Q: The target is aprataxin from Thripinae: MSKSLKRQSEDDAGNEAKKPVVGHWANGLLTAMEDPNLRIFSDSKVVVIKDKYPKAKFHFLVLPKKSIPNLSSITSKHIKLLQHIHDVGREIAEREEHKNINFRMGYHAEPSMHHLHMHVISDDFDSDSLKTKKHYNSFVTAHFIDSEKLIESVKTVGKAVTPSREECQKLLKKPLACFKCGEEMANMPKLKKHFTTHI

The starting design is a 76-residue minibinder: SEEEFTRRMLAYLDAMDDDLVDVAISLLKRYARGMSGREVRREFIREAEKRMGRRRAEEVVDFLLENPEDFFMLFS

The two are predicted to dock like this:
Amino acid sequence: MSKSLKRQSEDDAGNEAKKPVVGHWANGLLTAMEDPNLRIFSDSKVVVIKDKYPKAKFHFLVLPKKSIPNLSSITSKHIKLLQHIHDVGREIAEREEHKNINFRMGYHAEPSMHHLHMHVISDDFDSDSLKTKKHYNSFVTAHFIDSEKLIESVKTVGKAVTPSREECQKLLKKPLACFKCGEEMANMPKLKKHFTTHI
Amino acid sequence: SEEEFTRRMLAYLDAMDDDLVDVAISLLKRYARGMSGREVRREFIREAEKRMGRRRAEEVVDFLLENPEDFFMLFS
Repeated sequence: MSKSLKRQSEDDAGNEAKKPVVGHWANGLLTAMEDPNLRIFSDSKVVVIKDKYPKAKFHFLVLPKKSIPNLSSITSKHIKLLQHIHDVGREIAEREEHKNINFRMGYHAEPSMHHLHMHVISDDFDSDSLKTKKHYNSFVTAHFIDSEKLIESVKTVGKAVTPSREECQKLLKKPLACFKCGEEMANMPKLKKHFTTHI
Repeated sequence: SEEEFTRRMLAYLDAMDDDLVDVAISLLKRYARGMSGREVRREFIREAEKRMGRRRAEEVVDFLLENPEDFFMLFS
């Protein structure tokens, strides 16, 4: 897949180009998995990449090589794969260069990008790419499905348990609040400054 | 450069409030499903011009239409 569609936005007057395939821009993780500048680990089952727009000091994605579009496709047959994704994420988080860094590992209930991916993200949220309420809330509300809790729900009920689409919209729009103490903040800059008080 | 591109993308994201970001995401999803770039541009400007002025709204949406994949990756 390439970005050869560049002329669609710049050359609408000569609109003979085929319309984009539905969702093709959301497939960028398939390309990112093959990018040597992003890829940091690969085995027979998974690839680990750096998030191109990290939302914290450290932000990785663990992706199965098997084509799984999202959490709604998960059944009990995937338990071993989900456990492997988790174990690889933990191993990445425990590398020496991440000493004294706390990580969160989980999945977005409604991700923007296709192809199943587990986030491995440091809990400092110290990144210029963490810009919006939506960014922050996607990691600190019930929109973020903890990896171990996901595996447990698949073991017990045979599927991923996630909030509804309507509840996800509410979660992503919640007022900004510190995930450690619950104090509400007016904006992202104040929230980021507030995090420095939790040393 | 890749660093300069990221800085421009983040600056355009900074220009949008949360509601306008939601508008942009919705429009770019419709763009991926076949909405014309001209219609995306028109609708974004209609929502954005009161917030940032017409010239800035044009700059933002033109950048987003040229770089939709990277915008989606911001919200991975």

Where do they meet?

A: The binder's last helix and terminal Ser76 lie against the target's Trp25, Asp51 to Lys55, Ser112, Met113, His117 and His135. Its first two helices reach the target's Tyr53, Trp25 and a lysine-rich stretch, Lys131 to Lys134. Nothing here is measured; every structure and effect on binding is a model's prediction. Each mutant changes the binder and is compared with the parent, the best design so far.

Q: Tell me whether methionine in place of Leu10, aspartate in place of Val21 and glutamine in place of Leu74 affect binding.

A: They seem to: predicted binding weakens. Met10 gives up leucine's contacts with the target's Asp128, Ser129 and Lys131, and Gln74 loses a backbone hydrogen bond to the target's His135. The binder also shifts, so the blame is hard to place.

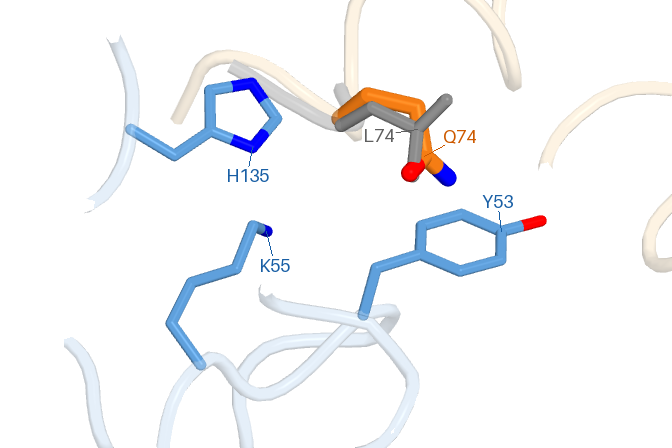
Glutamine in place of Leu74 near the target's Tyr53, Lys55 and His135, with the old side chain gray, the new one orange and target residues blue. Each close-up shows one of several predicted models, with close polar atoms joined by dashes; the text goes by what most predictions agree on, which may be fewer bonds.

Q: With lysine in place of Leu13, glutamine in place of Gly34 and leucine in place of Phe75, does the binder hold on as well?

A: No, it is predicted to hold far less well. Leu13 rests against the target's Lys131 and Thr132, and Phe75 against its Lys134 and His135. The binder moves and all three new residues make hydrogen bonds, which apparently cannot replace that nonpolar contact.

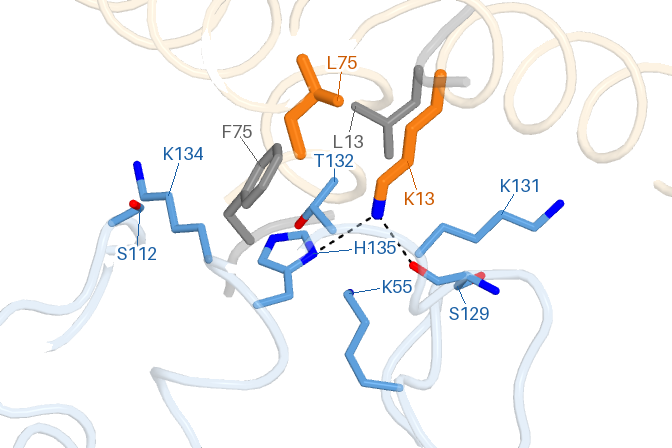
Lysine in place of Leu13 and leucine in place of Phe75, with the target's Lys131, Thr132, Lys134 and His135.

Q: Might aspartate in place of Ile25 and serine in place of Leu74 make binding poorer?

A: No; this mutant should bind better, and it becomes the parent. Ile25 simply leans on the target's Lys134, whereas Asp25 forms a salt bridge with it. Ser74 keeps leucine's contact with the target's Tyr53 and its backbone bonds to Lys55 and His135. The charge pairing is a plausible cause, though neither change appears alone.

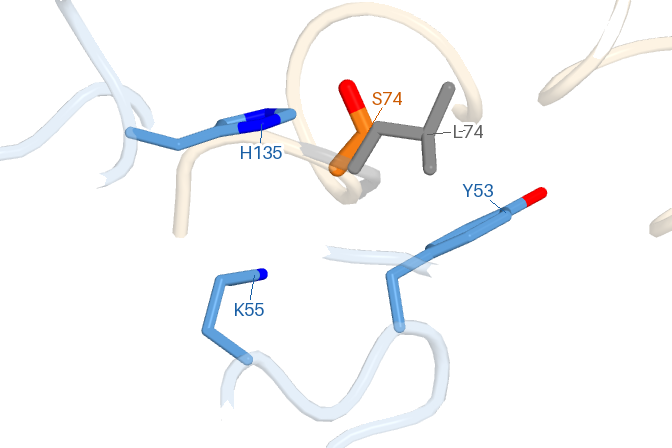
Serine in place of Leu74, beside the target's Tyr53, Lys55 and His135.

Q: Do asparagine in place of Asp18, histidine in place of Tyr31 and valine in place of Phe72 help or hurt?

A: They hurt badly in the prediction. Val72 loses phenylalanine's contact with the target's Trp25 and its backbone bond to Ser112. His31 does reach that tryptophan, and Asn18 still bonds to the target's Lys133 backbone, so the missing ring at 72 is a reasonable suspect.

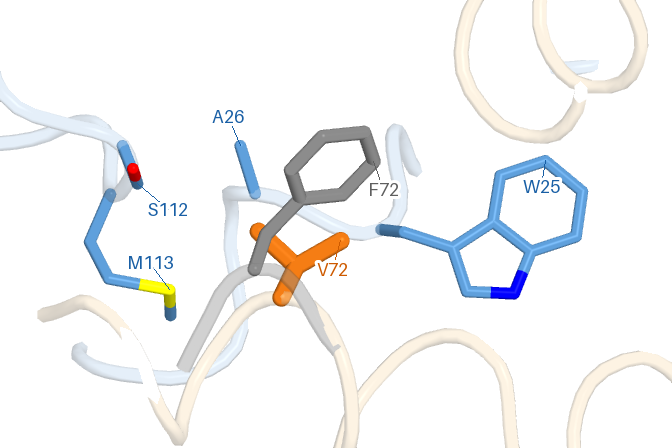
Valine in place of Phe72, with the target's Trp25, Ala26, Ser112 and Met113.

Q: Is binding affected by leucine in place of Phe5, leucine in place of Ser74 and glutamine in place of Ser76?

A: It seems so: predicted binding weakens greatly. Gln76 keeps serine's hydrogen bond to the target's Asp51 but loses the backbone bond to His117. Position 5 stays marginal and the restored Leu74 keeps serine's contacts, which suggests the longer terminal residue fits poorly.

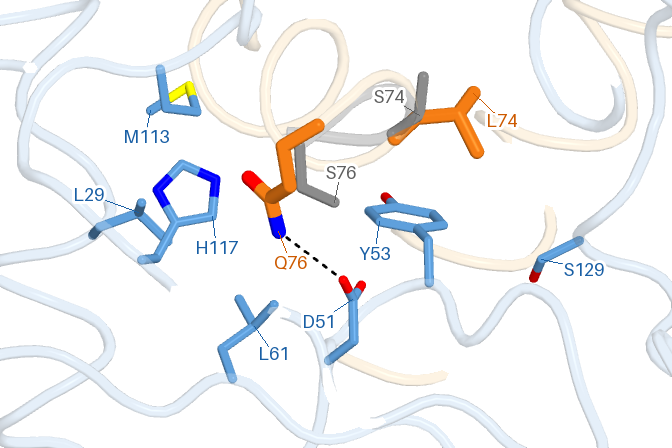
Glutamine in place of Ser76 and leucine in place of Ser74, near the target's Asp51, Tyr53 and His117.

Q: Does the mutant with leucine in place of Phe72 and methionine in place of Ser76 keep its hold?

A: No, its predicted hold is much weaker. Leu72 no longer reaches the target's Trp25. Met76 finds nonpolar neighbors in the target's Leu29, Leu61 and Met113, but gives up the bonds to Asp51 and His117. Either loss could matter.

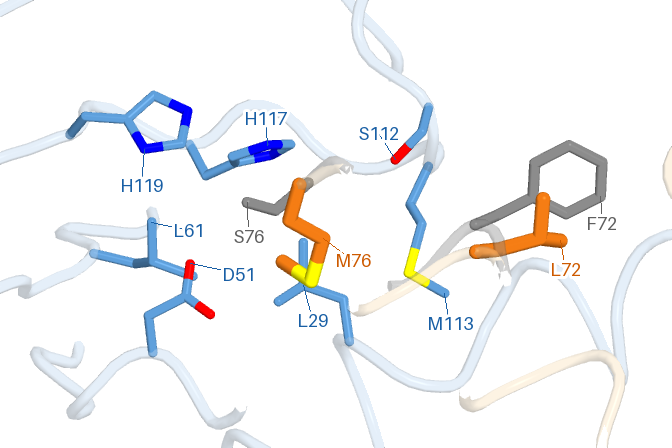
Methionine in place of Ser76 and leucine in place of Phe72, with the target's Leu29, Asp51, Met113 and His117.

Q: Should we expect poorer binding with glycine in place of Ala32 and lysine in place of Glu49?

A: No; predicted binding is similar, and the parent stays. Ala32 sits against the target's Trp25, while glycine only brushes Val22, Gly23 and Trp25, so the methyl group looks dispensable. Position 49 makes no lasting target contact with either charge.

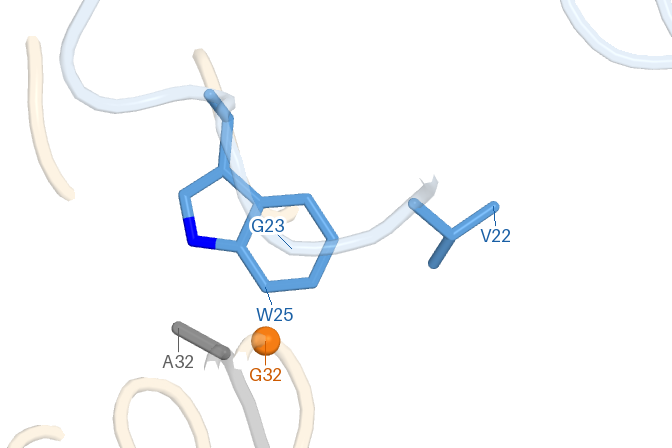
Glycine in place of Ala32, beside the target's Val22, Gly23 and Trp25.

Q: Do leucine in place of Ala32 and histidine in place of Phe75 help or hurt?

A: They are predicted to hurt considerably. His75 keeps contact with the target's His135 but loses Lys134, whose long side chain offers phenylalanine a nonpolar surface. Leu32 adds contact with the target's Pro20, yet the binder shifts. Extra bulk at 32 or polarity at 75 could be responsible.

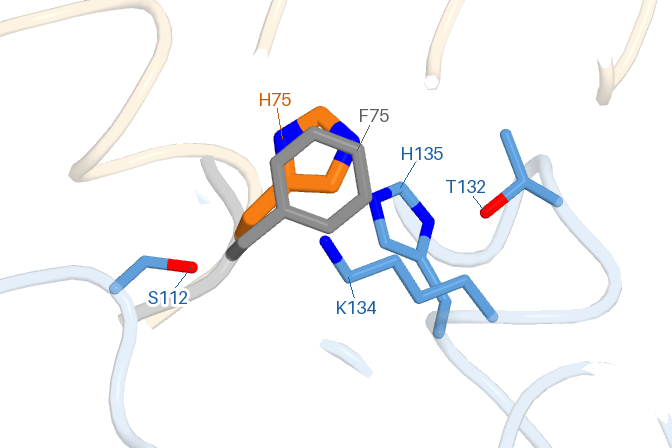
Histidine in place of Phe75, with the target's Ser112, Lys134 and His135.

Q: Tell me whether glutamine in place of Arg33, glutamine in place of Asn67 and valine in place of Pro68 affect binding.

A: They seem to: predicted binding falls sharply, and the mutant cannot be placed reliably on the target. In the parent, Arg33 and Asn67 contribute little contact, while Pro68 lies against the target's Trp25. Proline often suits the start of a helix, so losing it may unsettle the last one, but that is conjecture.

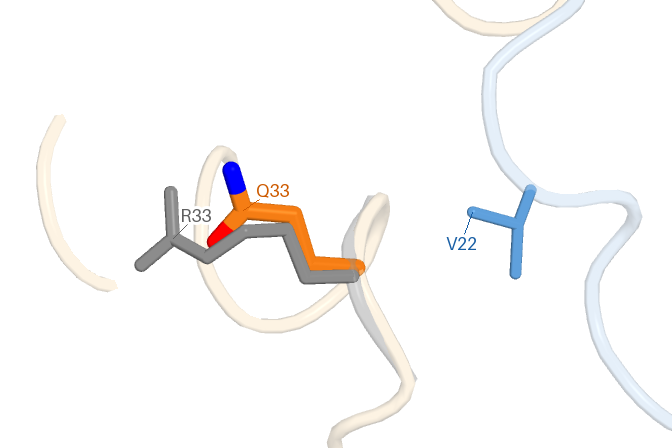
Glutamine in place of Arg33 near the target's Val22, with the mutant laid onto the parent's pose.

Q: Does the binder hold on as well with leucine in place of Phe72 and glutamine in place of Ser76?

A: No, far less well, by prediction. Leu72 again misses the target's Trp25. Gln76 bonds to the target's Lys55, Ser112 and His117 but loses Asp51, and the binder shifts. New hydrogen bonds apparently do not compensate.

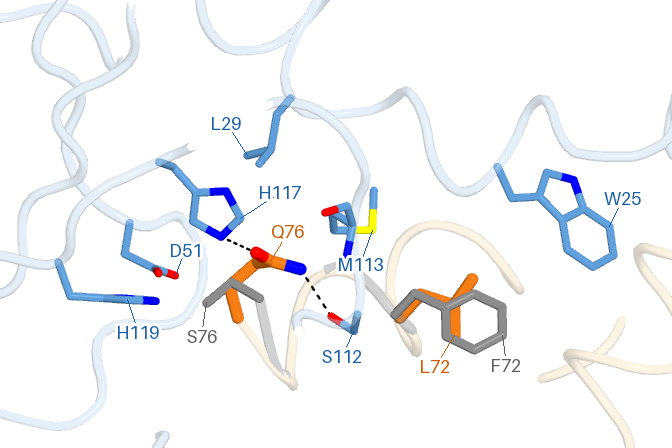
Glutamine in place of Ser76 and leucine in place of Phe72, with the target's Trp25, Asp51, Ser112 and His117.

Q: Might valine in place of Ala32, glycine in place of Glu69 and glutamine in place of Phe75 weaken binding?

A: Yes, much poorer binding is expected. Gly69 loses glutamate's contacts with the target's Trp25 and Gly28, and may loosen the helix. Gln75 hydrogen-bonds to the target's His135 but lacks phenylalanine's broad contact with it and Lys134. Val32 adds the target's His24 as a neighbor, and the binder moves.

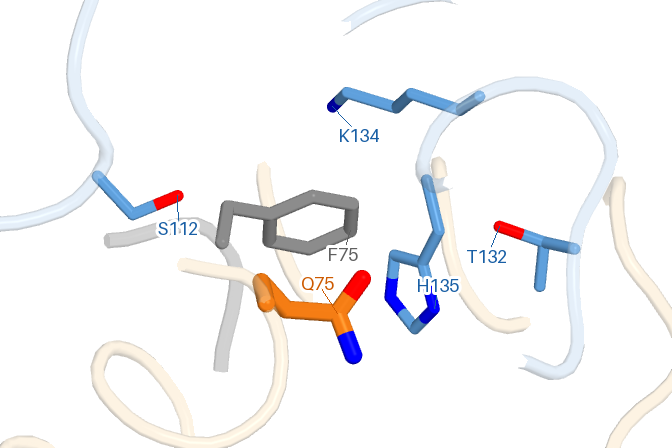
Glutamine in place of Phe75, near the target's Ser112, Lys134 and His135.

Q: Do glutamate in place of Leu10, glutamine in place of Asn67 and glycine in place of Ser76 help or hurt?

A: They hurt greatly in the prediction, leaving no trustworthy arrangement to inspect. Glu10 puts a charge where leucine meets the target's Tyr53 and Ser129, and Gly76 has no hydroxyl for the target's Asp51. Gln67 appears in both mutants that cannot be placed, so it is also a suspect.

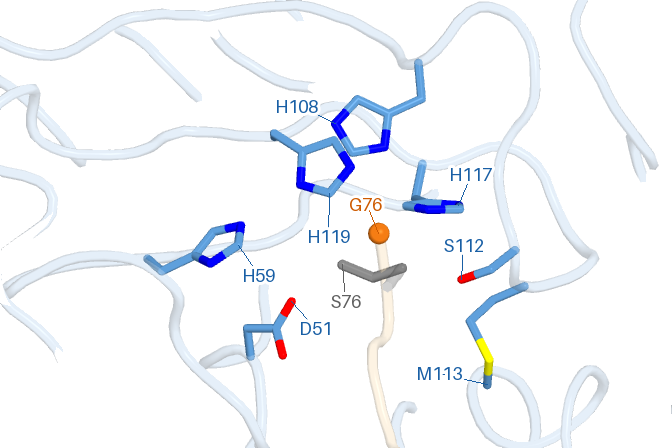
Glycine in place of Ser76, with the target's Asp51, Ser112 and His117.

Q: Is binding affected by serine in place of Val21, tyrosine in place of Ala32 and lysine in place of Ser76?

A: It seems so: predicted binding is far weaker. Lys76 forms a salt bridge with the target's Asp51 but loses the bond to His117, and Tyr32 spreads across the target's Val21 and Gly23 to Trp25. The binder shifts and its Thr6 and Leu10 leave the target's Tyr53, perhaps displaced by those larger side chains.

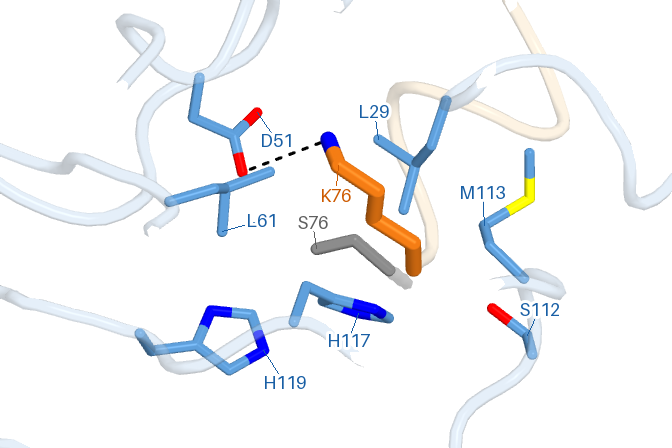
Lysine in place of Ser76, among the target's Leu29, Asp51, Met113 and His117.

Q: With isoleucine in place of Arg33, tryptophan in place of Glu69 and tyrosine in place of Asp70, is the hold as good?

A: No, it is predicted to be weaker. Asp70 makes a salt bridge with the target's Lys52 and a hydrogen bond to Tyr53, whereas tyrosine only grazes them. That loss may outweigh Trp69's added contact with the target's Thr31. Ile33 makes no lasting contact.

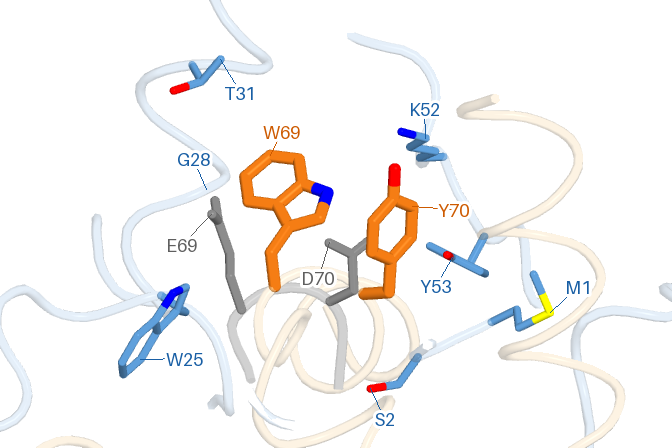
Tryptophan in place of Glu69 and tyrosine in place of Asp70, with the target's Trp25, Gly28, Lys52 and Tyr53.

Q: Might methionine in place of Glu2, phenylalanine in place of Glu69 and leucine in place of Phe75 make binding poorer?

A: Yes, poorer binding is expected. Met2 gains the target's Lys52, and Phe69 gains its Leu29, Ala32 and Met113. But Phe69 leaves the target's Trp25, Leu75 leaves its Lys134, and the binder shifts. The lost contacts seem to matter more than the new ones.

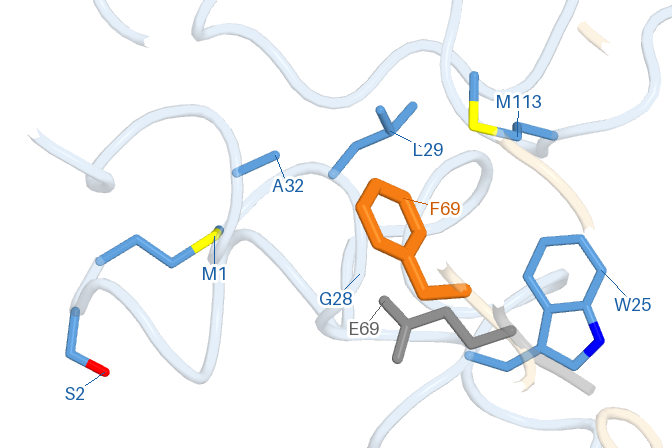
Phenylalanine in place of Glu69, with the target's Trp25, Gly28, Leu29 and Met113.

Q: Do valine in place of Phe5, lysine in place of Thr6 and leucine in place of Met9 help or hurt?

A: They are predicted to help, and this mutant becomes the parent. Lys6 keeps threonine's contact with the target's Tyr53 and adds a hydrogen bond to the Lys52 backbone. Leu9 stays against that tyrosine, while Val5 gives up only a glancing touch. The new bond may explain the gain, though the changes come together.

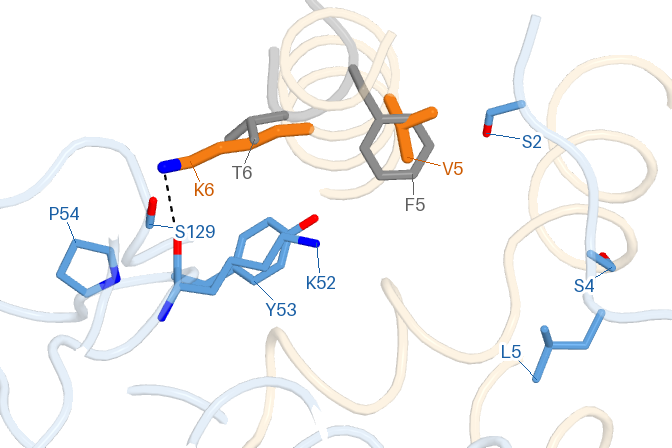
Lysine in place of Thr6 and valine in place of Phe5, near the target's Lys52 and Tyr53.

Q: Tell me whether tryptophan in place of Leu10 and methionine in place of Ser76 affect binding.

A: They seem to: predicted binding weakens. Trp10 hydrogen-bonds to the target's Ser129 but leaves Tyr53. Met76 again settles among the target's nonpolar residues and forfeits the hydrogen bonds to Asp51 and His117, which may cost more than filling that space gains.

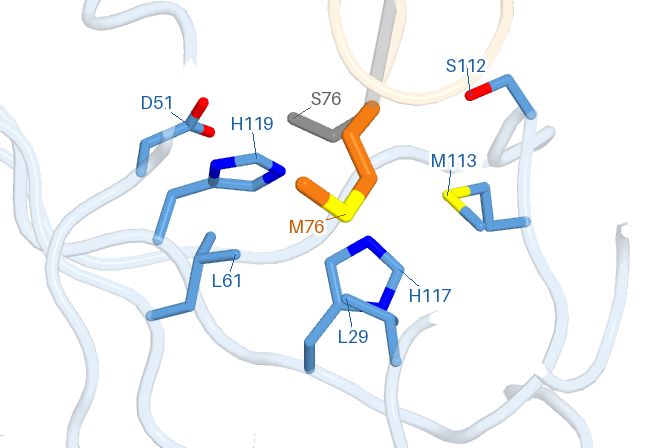
Methionine in place of Ser76, with the target's Leu29, Asp51, Leu61 and His117.

Q: With proline in place of Asp14, isoleucine in place of Val21 and glycine in place of Ala32, does the binder hold on as well?

A: Yes, and it is predicted to hold even better, so these changes are kept. Pro14 still touches the target's Lys131, without the salt bridge; Ile21 stays against the target's Thr132; and Gly32 only skims its Trp25. The binder's Asp18 and Asp19 gain salt bridges to the target's Lys133 and Lys173, while Asp25 loses its bridge to Lys134. Proline may reposition those acids, but the changed residues' own contacts do not explain the gain.

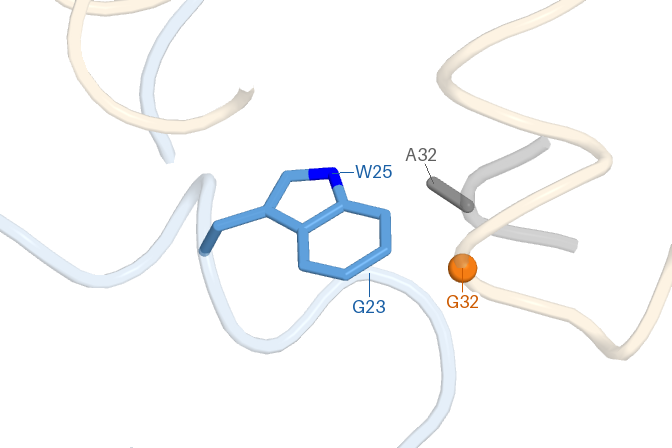
Glycine in place of Ala32, beside the target's Gly23 and Trp25.

Q: Which design is best overall?

A: That mutant, predicted to bind far better than the start, with a confidently modelled interface. It carries Val5, Lys6, Leu9, Pro14, Ile21, Asp25, Gly32 and Ser74: SEEEVKRRLLAYLPAMDDDLIDVADSLLKRYGRGMSGREVRREFIREAEKRMGRRRAEEVVDFLLENPEDFFMSFS

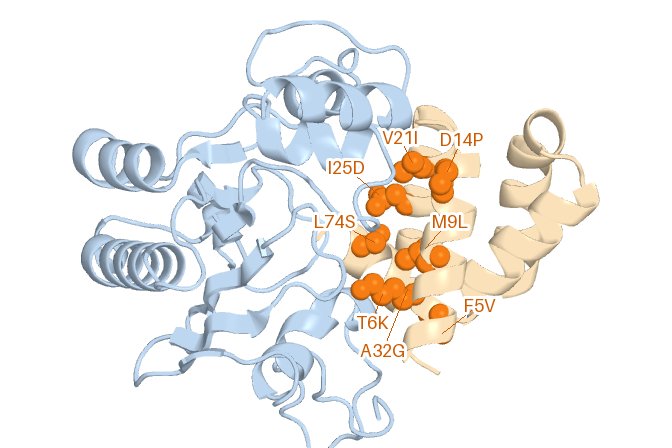
The final complex, with the target pale blue, the binder pale orange and side chains that differ from the start as orange spheres.

Q: What does this target want from a binder?

A: The predictions favor preserving the binder's C-terminal core: Pro68, Glu69 and Phe72 against the target's Trp25, Asp70 bonding to its Tyr53, Met73 reaching its Tyr53 and Met113, and Phe75 against its Lys134 and His135. Small, polar Ser76 suits the target's Asp51 and His117, and serine suffices at 74.

They also favor binder Lys6, Leu9 and Leu10 around the target's Tyr53, and acids at binder positions 18, 19 and 22 facing the target's Lys133 and Lys173. Position 32 does best small.

They disfavor replacing Ser76, swapping Phe72 or Phe75 for smaller or more polar residues, and removing the acid at 70. Every mutant combines changes, so these preferences are inferences, but added contacts repeatedly fail to pay off when those core interactions are lost.